# Fitting a minibinder to a DUF4440 protein

A tyrosine sits on a loop of the target, a DUF4440 domain-containing protein from Kurthia, amid aromatic and aliphatic side chains edged with polar ones. Facing it is a 65-residue minibinder. All structures and binding outcomes here come from computation rather than experiment.

Target: MMQIYDLEMRLQDYVYDEFDQMMDEDFIEFGTIGTQYTKQDQLNAIGKESPPTERFFRVEDYEERFVDESVILVTYKTTNILTKQQALRSSIWRKKEKDWKLFFHQGTLIK

Starting binder: MEEARANVNAYVEAMSDERLERLVRFLEKRSEHPPGFFFDPEEILFLLEFARRERARRRRARRRR

Here is the predicted structure of the unmutated complex.
């Protein structure tokens, strides 16, 4: 069984094809400052250029909770390794056919 | 804040020219669009300031040769 953890951590990689595959077409994100973004908004921001290769965030307190067999709630805390800024995060993954798709993500700043 | 500035400065100074240029383009895109997963807009602008400053420093150094 594929773990959602690896998929969630790939959100740090900003690889266009991976984001395109992982995000549900109906994906919505609530940003840390009260903004809302769609799948297309995220893909437009990445473009098709090669991403930075390093990850900027440490993840702690990672948990998965099956809401049902096809819906997982993920929660965790991130720390930016350079700035030390922290946030609490939640994601909802929904299974479509054979693949888990990111349906929702939200970050809330800890301050 | 001073620790964050030192960390970011050291990070961009250690990058190759190619990686630095890619980082600037990545951050510029994020400053016009969603900051991406995990970043907030202020972090993007913060990193971009240092990345652009280092790129400019390198370009000036090359022109003096």
């Amino acid at each position: 069984m594929m773990q959602i953890y690896d998929l969630e951590m790939r959100l740090q990689d900003y690889v266009y094809d991976e984001f395109d595959q992982m995000m549900d077409e109906d994906f919505i994100e609530f940003g840390t400052i009260g903004t809302q973004y769609t799948k297309q908004d995220q893909l437009n921001a990445i473009g098709k250029e090669s991403p930075p290769t390093e990850r900027f965030f440490r993840v702690e307190d990672y948990e998965e909770r099956f809401v049902d067999e096809s819906v997982i709630l993920v929660t965790y805390k991130t720390t930016n390794i350079l700035t030390k800024q922290q946030a609490l995060r939640s994601s909802i993954w929904r299974k479509k056919e054979k693949d888990w798709k990111l349906f929702f993500h939200q970050g809330t700043l800890i301050k | 804040m001073e620790e964050a500035r030192a960390n970011v400065n050291a990070y961009v100074e250690a990058m190759s020219d190619e990686r630095l240029e890619r980082l600037v383009r990545f951050l510029e895109k994020r400053s016009e669009h969603p900051p991406g997963f995990f970043f907030d807009p202020e972090e993007i602008l913060f990193l971009l300031e240092f990345a652009r400053r280092e790129r400019a420093r390198r370009r000036r150094a090359r022109r003096r040769r």

The binder's first two helices lead into a loop, residues 33 to 40, followed by a third helix. Each variant is compared with the parent sequence, the best design so far. Swapped residues always belong to the binder, and the partners they touch to the target.

## The loop and its flanking helices

The first variant combines Leu23 to Phe, Phe26 to Val and Phe38 to Tyr. Leu23 grazes Phe56, Phe26 rests on Tyr14 and Pro52, and Phe38 nestles among Leu11, Gln12, Phe57, Tyr76 and Arg89. Predicted binding stays put, so the parent stands. Tyr38 hydrogen-bonds to Tyr76 and Phe23 meets Phe56, but Val26 trades its partners for Pro51; gains and losses may cancel.

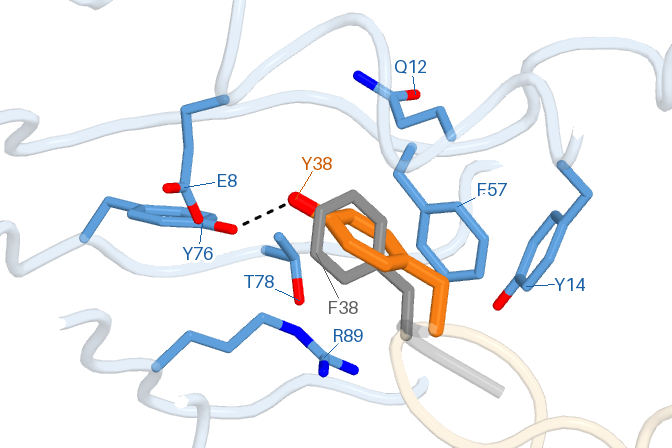
Binder Phe38 to Tyr near target Phe57, Tyr76 and Arg89, with the old side chain gray, the new orange and target residues blue. These views use one predicted model apiece and draw its polar contacts as dashes; the text follows the consensus of the predictions, so the two can differ.

Next come Tyr11 to Val, Arg30 to Ala and Phe38 to Leu. Tyr11 and Arg30 hydrogen-bond to Glu54 and Gln42, respectively. This variant is probably indistinguishable from the parent and is set aside. Both bonds disappear, while Leu38 retains Gln12, Phe57 and Arg89, suggesting that neither those bonds nor a ring at 38 is essential.

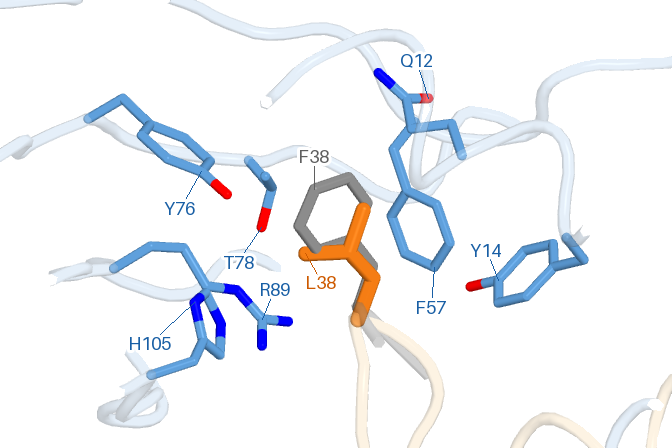
Binder Phe38 to Leu near target Gln12, Phe57 and Arg89.

Another variant carries Arg25 to Lys, Pro34 to Arg, Phe37 to Lys and Phe39 to Ile. Arg25 skims Glu49 and Pro34 touches Tyr37. Phe37 fills a pocket including Leu11, Phe27, Leu102 and His105, while Phe39 contacts Tyr14, Phe56 and Phe57. The computed consequence is a large loss. No reliable complex emerges; burying lysine's charge in a largely hydrophobic pocket is one plausible cause.

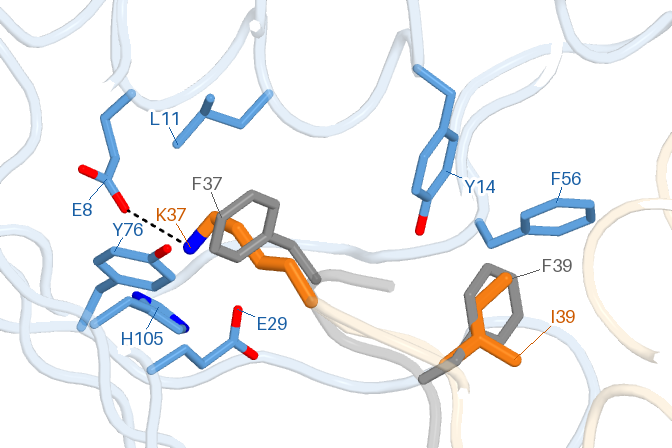
Binder Phe37 to Lys and Phe39 to Ile near target Leu11, Tyr14 and Phe56.

Arg22 to Glu, Pro34 to Asp and Phe38 to Trp alter a faint contact with Ser50, the touch on Tyr37 and the ring beside Phe57. This form is predicted to grip about as tightly, and the parent stays. Trp38 reaches Met9 and Val59 and hydrogen-bonds to Tyr76, so its pocket appears roomy, though filling it brings no evident reward here.

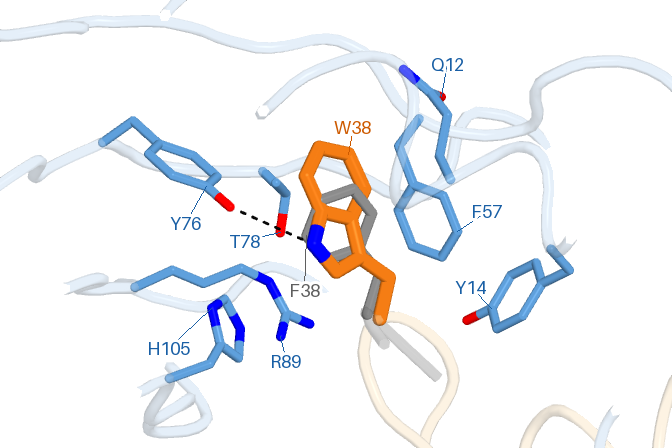
Binder Phe38 to Trp near target Phe57, Tyr76 and Thr78.

With Lys29 to Arg, Arg30 to Ala and Phe37 to Met, the affected contacts are Lys29's with Asn44 and Ala45, Arg30's with Tyr14, Gln42 and Ala45, and Phe37's pocket. Affinity will probably increase, and this becomes the parent sequence. Arg29 extends to Ile46 and Gly47, while Met37 keeps much of the pocket and adds a backbone hydrogen bond to Glu29. Longer reach and a flexible hydrophobic chain may both help, but neither is isolated.

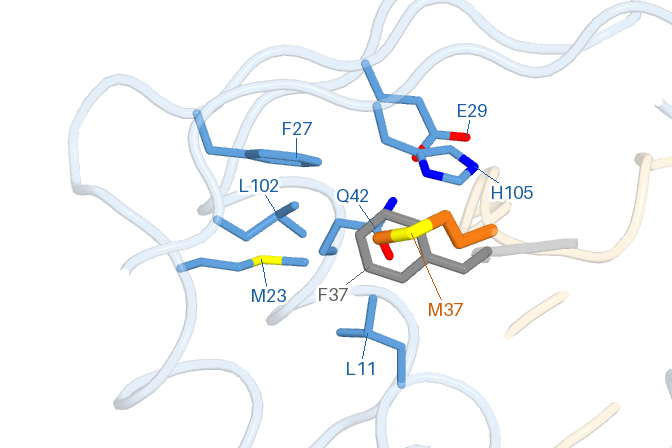
Binder Phe37 to Met near target Leu11, Phe27, Leu102 and His105.

## The outer contacts and the loop's turn

Asn7 to Phe, Met15 to His and His33 to Asn are tried together. Asn7 hydrogen-bonds to Leu82's backbone, Met15 brushes Glu54, and His33 lies against Asn44 and Ala45. Modelled binding goes down. Phe7 still touches Leu82 but cannot supply the hydrogen bond, and Asn33 loses Asn44; either could contribute.

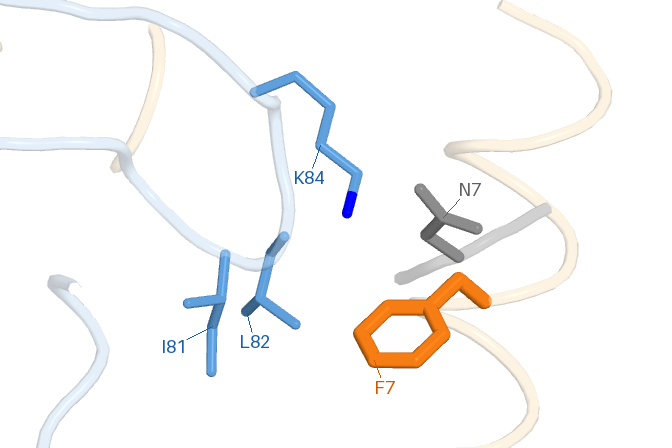
Binder Asn7 to Phe near target Ile81, Leu82 and Lys84.

The next swaps are Val8 to Thr, Pro34 to Gly, Met37 to Tyr and Asp40 to Thr. Val8 touches Leu82, Pro34 now makes little contact, Met37 occupies its pocket, and Asp40 hydrogen-bonds to Gln85. The variant is probably level with the parent, which is retained. Tyr37 of the binder hydrogen-bonds to His105, while Thr40 loses Gln85. The pocket seemingly accepts a ring with a polar tip.

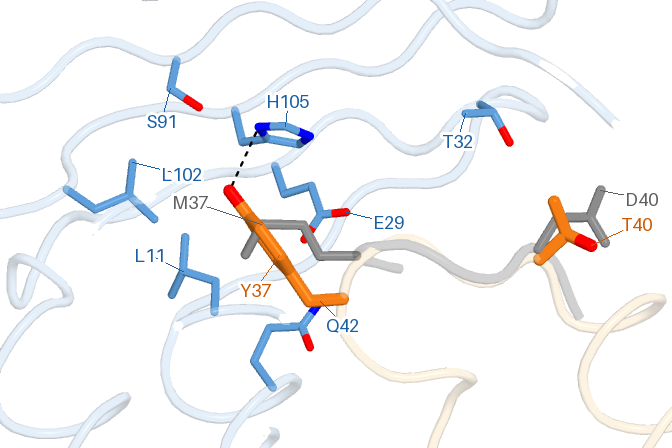
Binder Met37 to Tyr and Asp40 to Thr near target Leu11, Thr32 and His105.

Pro35 to Asp, Phe38 to Arg and Glu43 to Asn follow. Pro35 contacts Gln42 and Ala45, Phe38 holds its pocket, and Glu43 hydrogen-bonds to Asn80, Thr83 and Gln85. A large loss is predicted. Asp35 finds new hydrogen bonds around Thr32, but Arg38 abandons Phe57 and Tyr76, and Asn43 keeps only Thr83. A positive charge may suit neither the aromatic walls nor the target's Arg89.

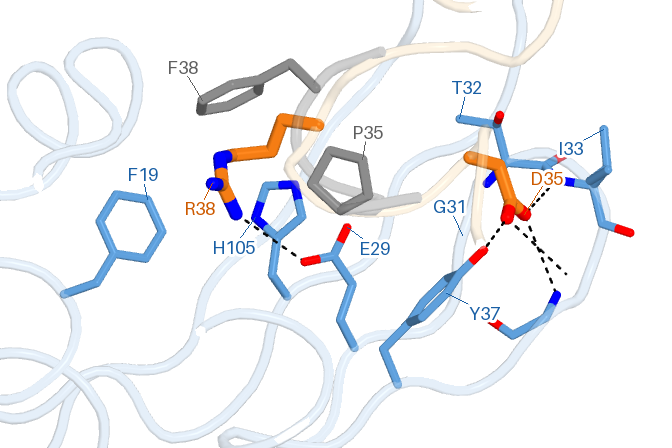
Binder Phe38 to Arg and Pro35 to Asp near target Thr32, Tyr37 and His105.

Ala4 to Gly, Arg19 to Asn and Phe39 to Met change a light touch on Leu82 and Thr83, a salt bridge to Glu54, and the ring against Tyr14, Phe56 and Phe57. This form is expected to hold less tightly. Met39 keeps those partners, though perhaps less snugly. The salt bridge is gone, and glycine may also loosen the first helix.

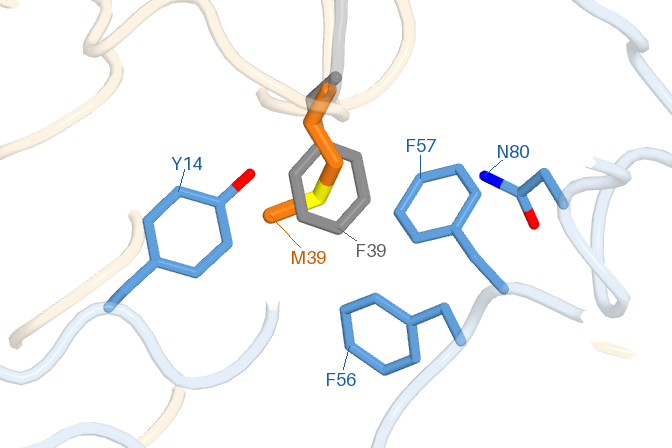
Binder Phe39 to Met near target Tyr14, Phe56 and Phe57.

In Arg22 to Asn, Leu23 to Val and Glu43 to Gln, the old residues engage Ser50 and Pro51, Phe56, and the polar patch around Thr83, respectively. Affinity will probably decrease. Val23 loses steady contact, and Gln43 merely skims the patch. Since glutamine matches glutamate in size, the carboxylate's ability to accept hydrogen bonds may be what matters.

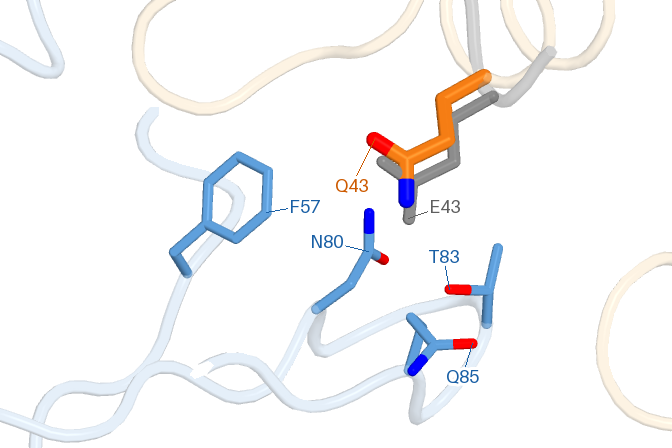
Binder Glu43 to Gln near target Asn80, Thr83 and Gln85.

Asn7 to Tyr, Pro35 to His and Gly36 to Phe replace the hydrogen bond donor to Leu82, the proline by Gln42 and a glycine that hardly meets the target. Computed binding falls. Phe36 gains Tyr14, Ala45 and Ile46, and His35 bonds to Asp41's backbone, but Tyr7 forfeits the bond to Leu82. That loss, or the added bulk, may outweigh the gains.

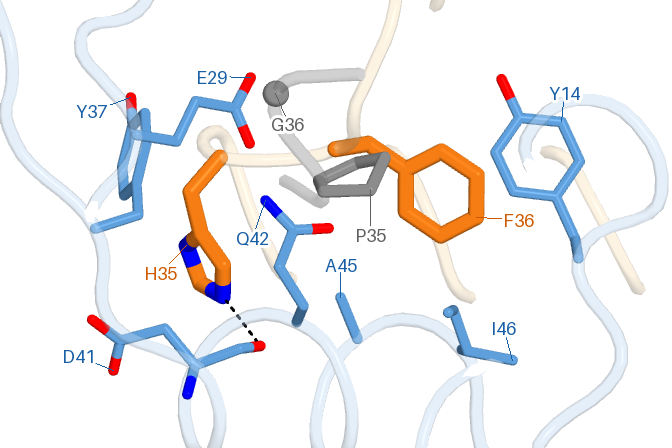
Binder Pro35 to His and Gly36 to Phe near target Tyr14, Asp41 and Ile46.

A further variant has Pro34 to Gly, Pro35 to Gly, Phe38 to Leu and Leu47 to Met. The prolines lie near Tyr37 and Gln42, Phe38 sits in its pocket, and Leu47 grazes Leu82. It is probably comparable to the parent and is not kept. Leu38 holds Phe57 and Arg89, and Met47 reaches Phe56. The prolines' rigidity appears dispensable here.

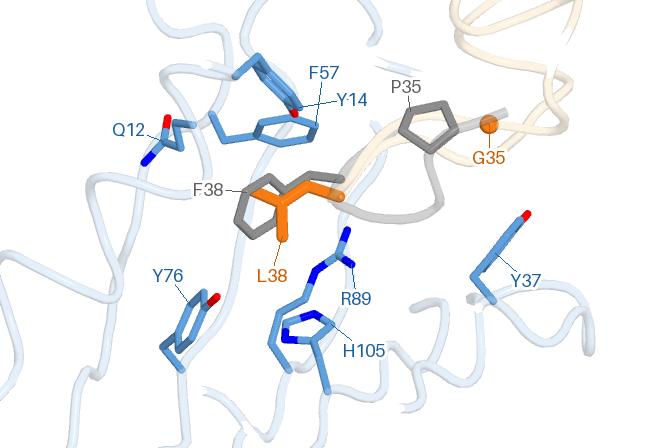
Binder Phe38 to Leu and Pro35 to Gly near target Tyr37, Phe57 and Arg89.

## The pockets and their rim

Phe26 to Arg, Arg29 to Lys, Gly36 to Asn and Met37 to Glu disturb contacts with Tyr14 and Pro52, the stretch from Asn44 to Gly47, the edge of Gln42, and the Leu11 pocket. The predicted result is a severe loss. With no dependable pose, the cause is uncertain, but glutamate would bring charge among hydrophobic residues and close to the target's Glu29.

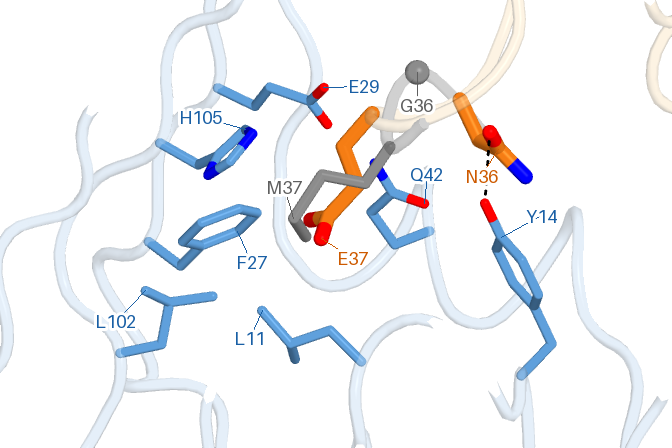
Binder Met37 to Glu and Gly36 to Asn near target Leu11, Phe27 and Glu29.

Then come Val8 to Ala, Met15 to Leu, Gly36 to Val and Phe46 to Leu. Val8 touches Leu82 and Phe46 touches Thr83, while Met15 and Gly36 make only glancing contacts. This form is predicted to grip more tightly and becomes the parent sequence. Val36 settles against Tyr14, Ala45 and Ile46, whereas the other new residues make little or no contact. Valine is therefore the likeliest contributor, though phenylalanine reached the same partners in a weaker variant with different accompanying swaps.

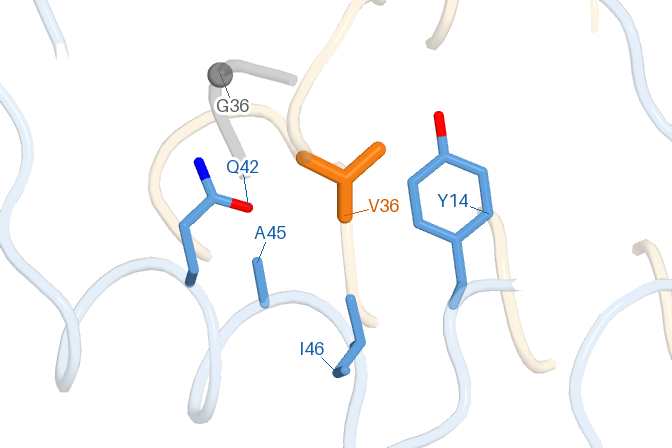
Binder Gly36 to Val near target Tyr14, Ala45 and Ile46, with the old binder laid onto the new pose.

His33 to Trp, Phe39 to Tyr and Glu43 to Lys alter the contact with Asn44 and Ala45, the aromatic cluster around Phe56, and the hydrogen bonds around Thr83. Affinity will probably drop sharply. Trp33 keeps its partners, but Tyr39 loses Phe57 and Lys43 only leans on Thr83. Lysine cannot accept hydrogen bonds as glutamate does, which may explain part of the drop.

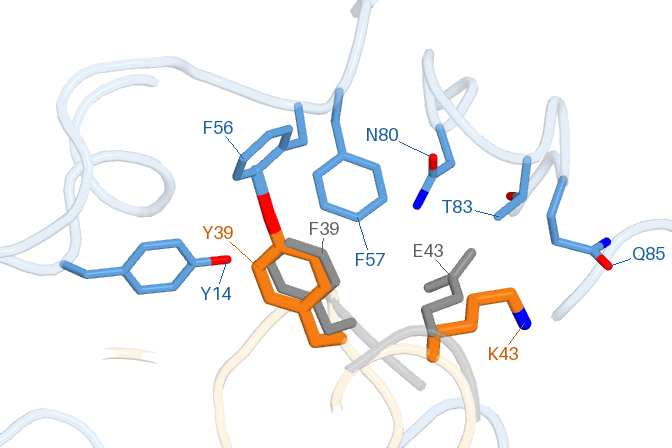
Binder Phe39 to Tyr and Glu43 to Lys near target Phe57, Asn80 and Thr83.

Asn7 to Val, Arg29 to Lys and Phe38 to Tyr revisit the backbone bonds to Leu82 and Asn44 and the pocket by Tyr76. Predicted binding goes down. Lys29 keeps its bond and Tyr38 adds one to Tyr76, but Val7 loses its own, and binder Val36 slips off Ala45 and Ile46. Tyr38 was tolerated earlier, so suspicion falls more on the other swaps.

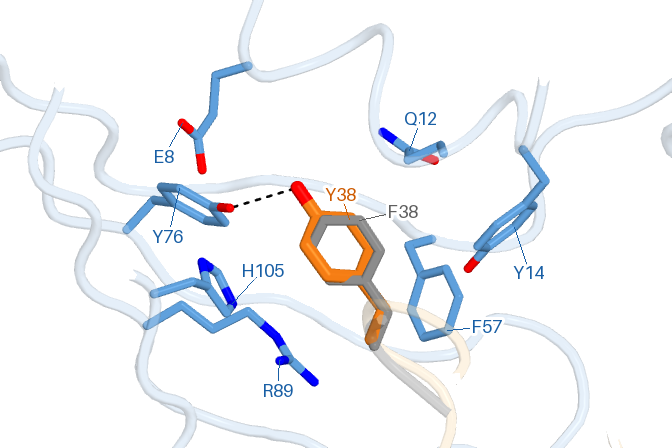
Binder Phe38 to Tyr near target Gln12, Tyr76 and Arg89.

## What the target wants

The best design carries Ala8, Leu15, Arg29, Ala30, Val36, Met37 and Leu46, and is predicted to bind far better than the start, with a confidently modelled interface.

Best binder: MEEARANANAYVEALSDERLERLVRFLERASEHPPVMFFDPEEILLLLEFARRERARRRRARRRR

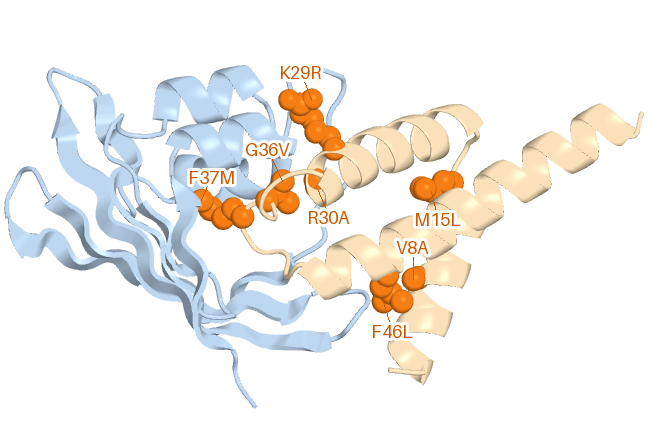
The whole final complex, with the target pale blue, the binder pale orange and side chains that differ from the start as orange spheres.

The predictions favor a hydrophobic run along the binder's loop: valine at 36 against the target's Tyr14, methionine or an uncharged aromatic at 37 in the Leu11 pocket, and phenylalanine at 39 beside Phe56 and Phe57. Position 38 is more forgiving, accommodating phenylalanine, leucine or tryptophan, with mixed results for tyrosine.

Around this core, they favor polar anchors: binder Asn7 to the backbone of Leu82, Arg29 to that of Asn44, and Glu43 to Asn80, Thr83 and Gln85. Every variant replacing Asn7, Phe39 or Glu43 is predicted to be weaker, and every one placing a charge at 37 or 38 far weaker. Because the swaps always came in groups, these are patterns rather than isolated effects, but they argue for keeping the anchors and keeping charge out of the pockets.